Mutating a minibinder against an Enterovibrio nickel transport protein

The target is a nickel transport protein from Enterovibrio: MKKTLTAVLVMLASSSAFAQAPTTELSVTTVRGGAFVQVTQDGEPISGYDVSTSINALGSKSTDENGFVYFSLSPQQTQRIDFFVIDEDGHKIKKTRTIERS

The starting binder is: SDVMSAQLQRDHRQMLLAARILLPKLRRDRAAGRRVDSYTLDQARFVVRFYNENLRGRRSVSREARRAFEDLRALVRAVEAAQ

Predicted starting complex, target first:
Amino acid sequence: MKKTLTAVLVMLASSSAFAQAPTTELSVTTVRGGAFVQVTQDGEPISGYDVSTSINALGSKSTDENGFVYFSLSPQQTQRIDFFVIDEDGHKIKKTRTIERS
Amino acid sequence: SDVMSAQLQRDHRQMLLAARILLPKLRRDRAAGRRVDSYTLDQARFVVRFYNENLRGRRSVSREARRAFEDLRALVRAVEAAQ
């Protein structure tokens, strides 16, 4: 029983932690007229990461050397806007903020 | 009382981090006589606007944090006057 494949398999599966993708996080701060986004992975700023919004016309913007992206936003009406990235695993990480009309 | 919402506390932390990154970057550019690019200046302006609208005058903002934001505000004004 102690030499069963089940016990070995469990230990091998538990050791697969080194294959786990980094944790990607999105931080969004808003004021009237804009939004400031930072992308981090395992707490470290990540440059070159594309940040998209629910406003298709804005397209995407890549994070700078500090993991920052700035959006100038002047909506005609107060609205909720999504900010998102796609991580290395293809998962969407999203934050929603209310942006006041200017 | 001067209680910040959970979201405002998170935003304050993010903006303070941004100020601490942008301050030395702008200082280095000015010391080198380099023009501060518009993208960096827009980021700094955003942080200053956030501070003015949400934090300036609040007792819950520490003296250290206030100094960082006020230094950034003064530096942005100086860069704008020179450029």

All structures and binding effects here come from computation, not measurement.

1. Q: Is the predicted effect on affinity of mutating binder glutamine 14 to asparagine positive, negative, or null? A: Negative, so the parent stays. In helix 1, Gln14 hydrogen-bonds to target Ser27 and Thr29. The shorter asparagine keeps no steady contact, and binder Tyr39 also loses its contacts with target Asp64 and Phe68.

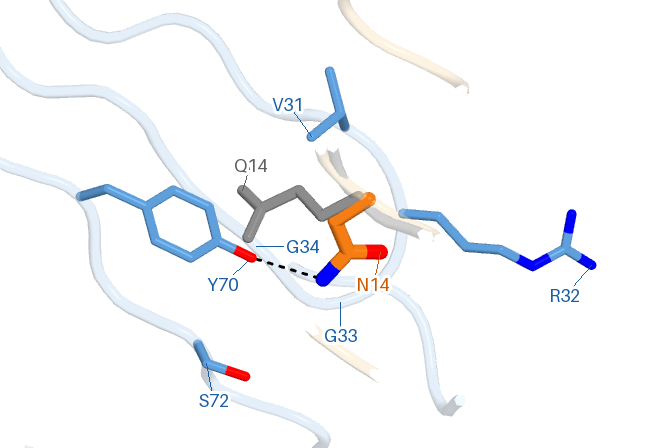
Glutamine 14 (gray) to asparagine (orange), with the parent laid onto the new pose and target Val31, Arg32 and Tyr70 among the residues in blue. The close-ups each come from a single predicted structure, whose polar contacts are dashed; the text follows the consensus of the predictions, so the two can differ.

2. Q: In the model, does changing binder phenylalanine 46 to tyrosine tighten or loosen the complex? A: It loosens it greatly and is dropped. From helix 2, Phe46 nestles against target Thr29 to Val31, Gly34 to Phe36, and Tyr70. Tyrosine keeps most of this packing and adds hydrogen bonds to the target backbone, but these may not repay the cost of burying its hydroxyl.

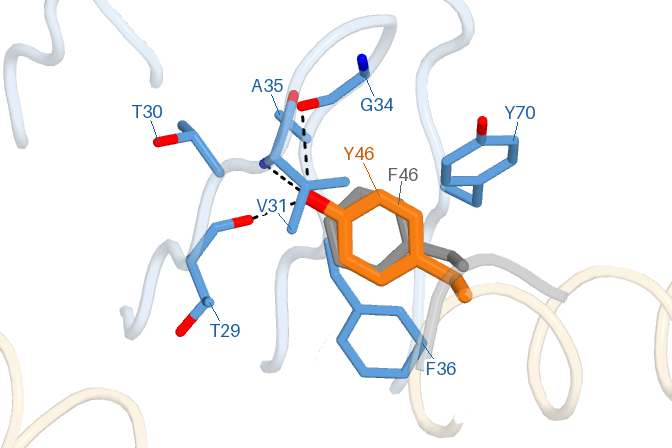
Phenylalanine 46 to tyrosine, with target Thr29, Val31, Gly34 and Phe36.

3. Q: Does changing binder asparagine 54 to arginine give the target a stronger predicted partner? A: Yes, and this becomes the parent. Asn54, in helix 2, only grazes target Val31, whereas the longer arginine reaches the backbone of target Thr30 with a hydrogen bond, a plausible source of the gain.

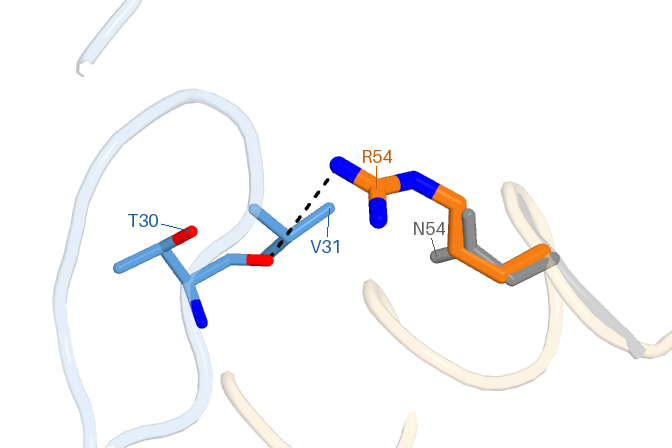
Asparagine 54 to arginine, with target Thr30 and Val31.

4. Q: True or false: changing binder isoleucine 21 to valine favors predicted binding. A: True, and it is carried forward. Either side chain rests on target Asn66 and Phe68 from helix 1. Elsewhere, binder Gln14 gains a hydrogen bond to the backbone of target Phe36 and binder Gln43 meets target Tyr70, while hydrogen bonds to target Asp64 and Phe68 disappear. These mixed shifts give no clear explanation.

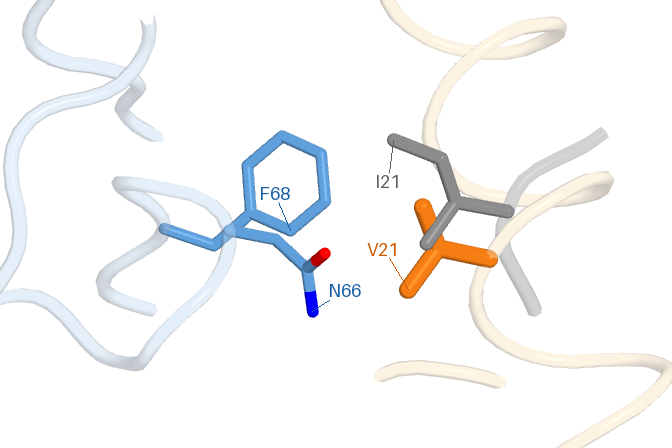
Isoleucine 21 to valine, with target Asn66 and Phe68.

5. Q: Would you expect changing aspartate 42 to tryptophan to loosen the binder's hold? A: Yes, the predicted hold loosens sharply, and the parent stays. Asp42, in helix 2, lies against target Tyr70. The variant cannot be placed reliably on the target, perhaps because the bulky ring lacks room.

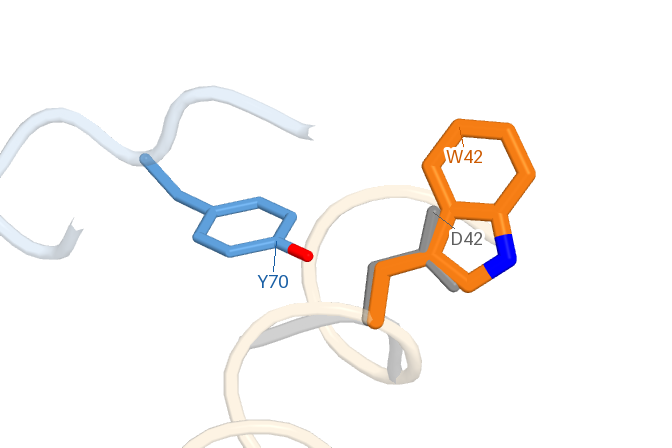
Aspartate 42 to tryptophan, laid onto the parent's pose beside target Tyr70.

6. Q: With methionine 15 changed to phenylalanine, does the modelled binder hold on as well as before? A: No, far less well, so the mutation is discarded. Met15, in helix 1, contacts target Thr29 and Phe36. No dependable bound arrangement emerges with phenylalanine; a rigid ring may not fit where a flexible chain does.

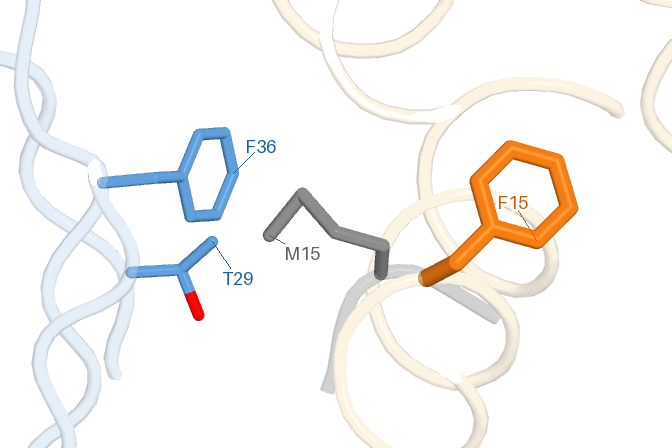
Methionine 15 to phenylalanine, laid onto the parent's pose beside target Thr29 and Phe36.

7. Q: Is the computed effect on affinity of changing binder phenylalanine 46 to lysine positive, negative, or null? A: Strongly negative, and Phe46 stays. The variant's position on the target is uncertain. A charged chain is probably a poor substitute for a ring enclosed by target Val31, Phe36 and Tyr70.

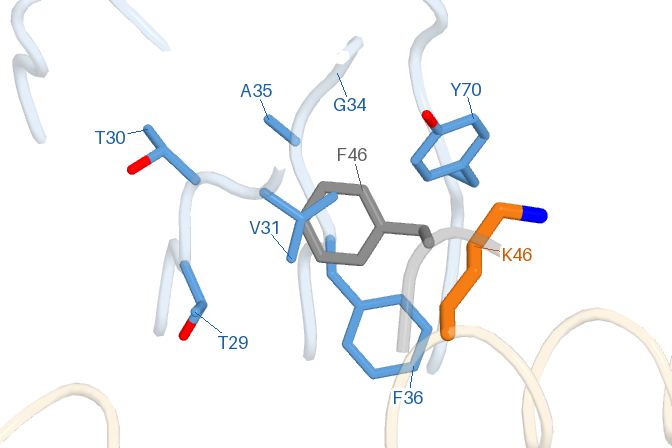
Phenylalanine 46 to lysine, with target Val31, Phe36 and Tyr70.

8. Q: Does changing binder leucine 17 to glutamate tighten or loosen the modelled complex? A: It loosens it and is not kept. Leu17, in helix 1, just brushes target Phe68. Glutamate instead contacts target Val31 and Arg32, hydrogen-bonding to the latter's backbone, with the binder docked differently. The new contacts seem to come at the expense of a better arrangement.

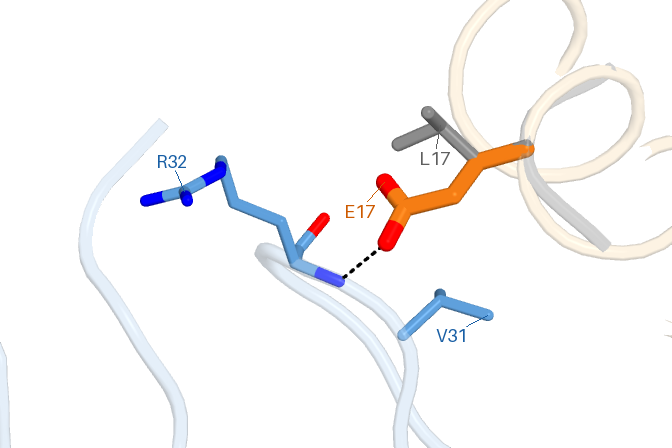
Leucine 17 to glutamate, with the parent laid onto the new pose beside target Val31 and Arg32.

9. Q: Is changing binder glutamate 53 to tyrosine predicted to give the target a stronger partner? A: No, a roughly equivalent one, so the parent stays. At this helix 2 position, tyrosine keeps the contact with target Val31 but gives up the salt bridge to target Arg32. Other shifts may compensate: binder Arg49 no longer sits near that like-charged arginine, and binder Gln14 gains a hydrogen bond to target Thr29.

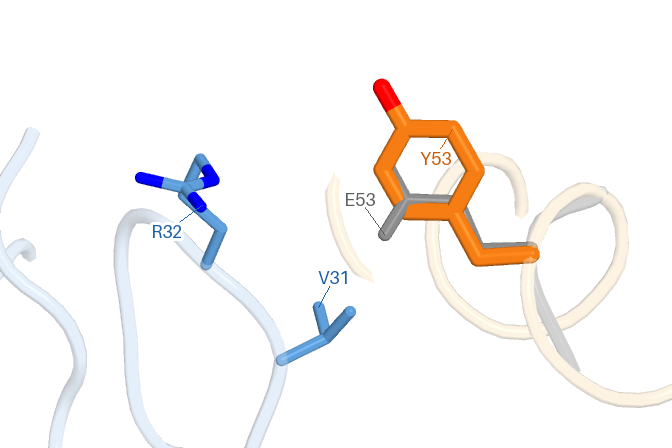
Glutamate 53 to tyrosine, with target Val31 and Arg32.

10. Q: True or false: changing binder phenylalanine 50 to tryptophan favors binding in the model. A: False; predicted binding is about the same, and Phe50 stays. Both rings cover target Thr29 and Val31 from helix 2, suggesting that the extra bulk is tolerated but adds little.

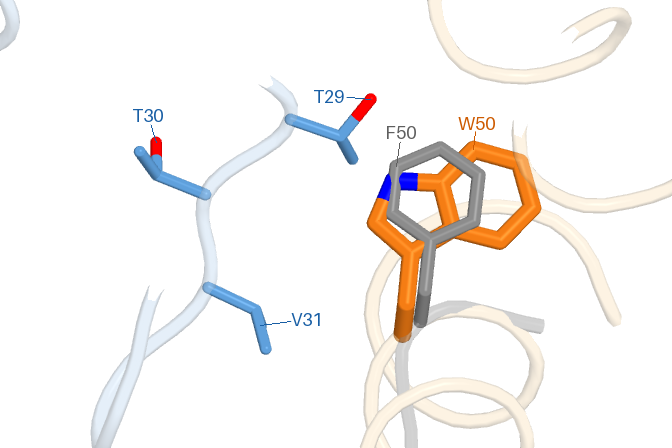
Phenylalanine 50 to tryptophan, with target Thr29, Thr30 and Val31.

11. Q: Would you expect changing phenylalanine 46 to valine to loosen the binder's hold? A: Yes, the computed hold is much looser, and the parent stays. Valine still touches target Val31, Phe36 and Tyr70, but misses Thr29, Thr30, Gly34 and Ala35. Being nonpolar is apparently not enough without the size to fill this site.

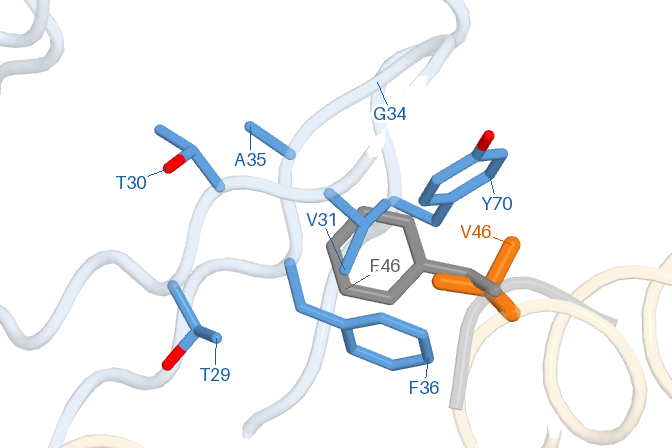
Phenylalanine 46 to valine, with target Thr29 to Val31, Gly34 to Phe36, and Tyr70.

12. Q: With Val21 and Arg54 in place, does the binder hold on as well after changing glutamine 14 to asparagine? A: No, it is predicted to hold far less well, and Gln14 stays. In this parent, glutamine touches target Ser27 and hydrogen-bonds to the backbone of target Phe36. The variant has no trustworthy placement, possibly because this parent depends on glutamine's reach.

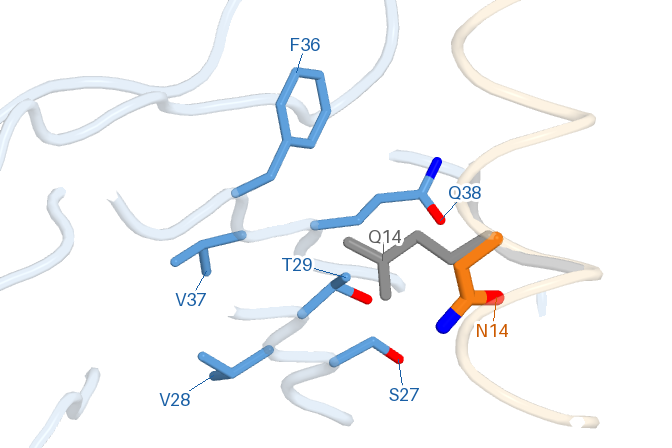
Glutamine 14 to asparagine, laid onto the parent's pose beside target Ser27, Thr29 and Phe36.

13. Q: Is the predicted effect on affinity of changing binder phenylalanine 50 to glutamine positive, negative, or null? A: Strongly negative, so it is dropped. The ring that covers target Thr29 and Val31 is gone, and no convincing complex results. Since tryptophan is tolerated, this position appears to need a broad nonpolar surface.

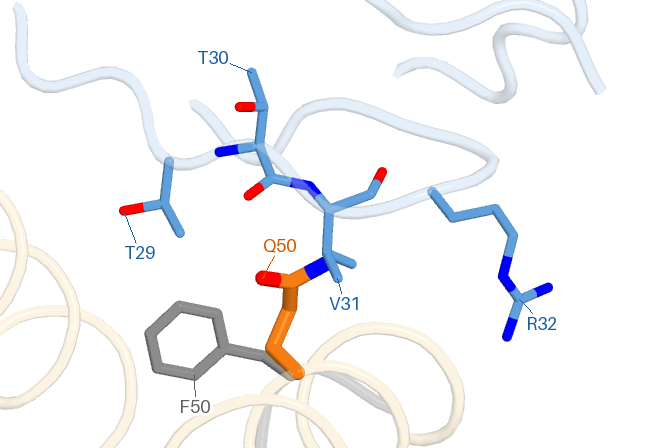
Phenylalanine 50 to glutamine, laid onto the parent's pose beside target Thr29 and Val31.

14. Q: In the model, does changing binder glutamine 43 to methionine tighten or loosen the complex? A: It tightens it, giving a new parent. Both side chains extend from helix 2 to target Phe36 and Tyr70, but nonpolar methionine probably suits these rings better than an amide does. Binder Gln14 also gains a hydrogen bond to target Thr29.

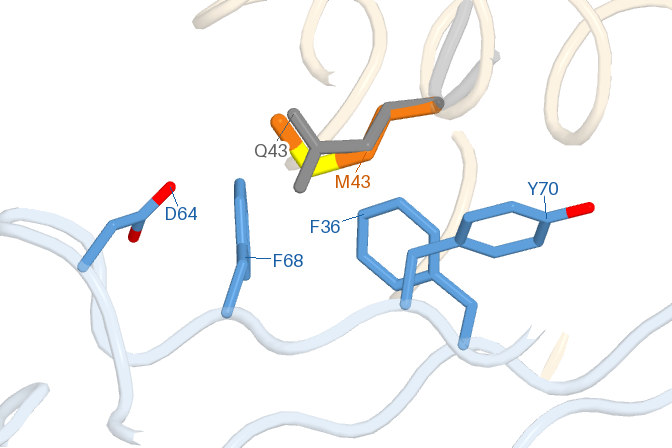
Glutamine 43 to methionine, with target Phe36, Asp64, Phe68 and Tyr70.

15. Q: Does changing binder tyrosine 39 to tryptophan give the target a stronger predicted partner? A: No, a much weaker one, and the parent stays. Tyr39, in helix 2, leans on target Tyr70 and hydrogen-bonds to its backbone. Tryptophan touches target Val69 and Tyr70 but bonds to target Asp64 instead, and binder Met43 loses contact with Tyr70. The lost bond and packing may explain the decline.

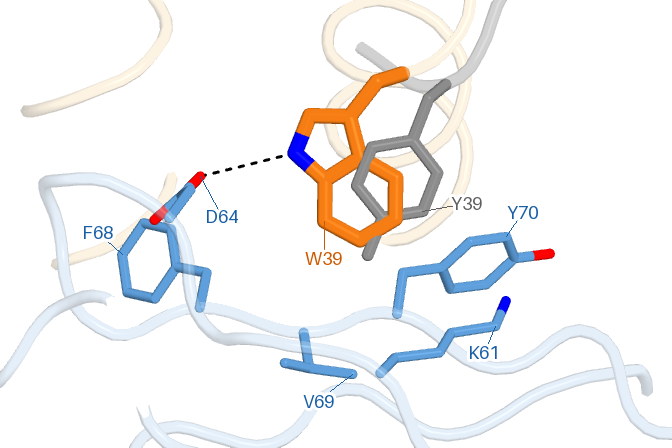
Tyrosine 39 to tryptophan, with target Asp64, Val69 and Tyr70.

16. Q: True or false: in the parent carrying Met43, changing glutamine 14 to asparagine favors predicted binding. A: False; predicted binding hardly changes, and Gln14 stays. Glutamine's hydrogen bonds to target Ser27 and Thr29 give way to glancing contacts with these residues and target Gln38, which does not explain the tolerance. The parent differs from that of step 12 only by Met43, which may make the binder less reliant on Gln14.

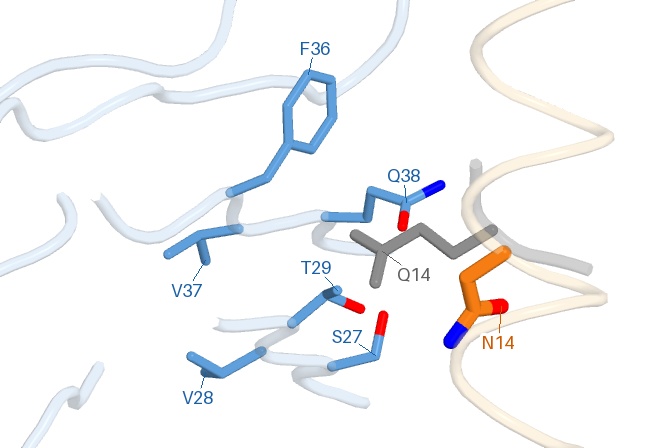
Glutamine 14 to asparagine, with target Ser27, Thr29 and Gln38.

The best design combines isoleucine 21 to valine, glutamine 43 to methionine and asparagine 54 to arginine, and is predicted to bind far better than the starting binder: SDVMSAQLQRDHRQMLLAARVLLPKLRRDRAAGRRVDSYTLDMARFVVRFYNERLRGRRSVSREARRAFEDLRALVRAVEAAQ

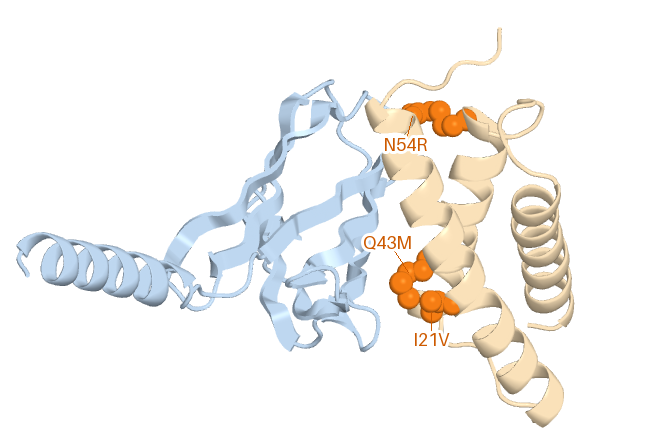
The final complex, with the target pale blue, the binder pale orange, and the mutated binder side chains Val21, Met43 and Arg54 as orange spheres.

The predictions favor a binder that lays well-fitted nonpolar side chains across the target's strands, around Thr29, Val31, Phe36 and Tyr70. On the binder, that means phenylalanine at 46, a large ring such as phenylalanine or tryptophan at 50, and flexible methionines at 15 and 43. Tyrosine is preferred at 39, where it bonds to the target backbone, and glutamine is the safer choice at 14, though it matters less once Met43 is present. Valine at 21 and arginine at 54 also help, although valine's benefit is unexplained and arginine's hydrogen bond is not among the final contacts. The salt bridge from binder Glu53 appears replaceable.

The predictions disfavor a hydroxyl, a charge or a small side chain at binder position 46, a polar amide at 50, glutamate at 17, phenylalanine at 15, and tryptophan at 39 or 42. Extra hydrogen bonds or extra bulk alone do not ensure tighter predicted binding to this target.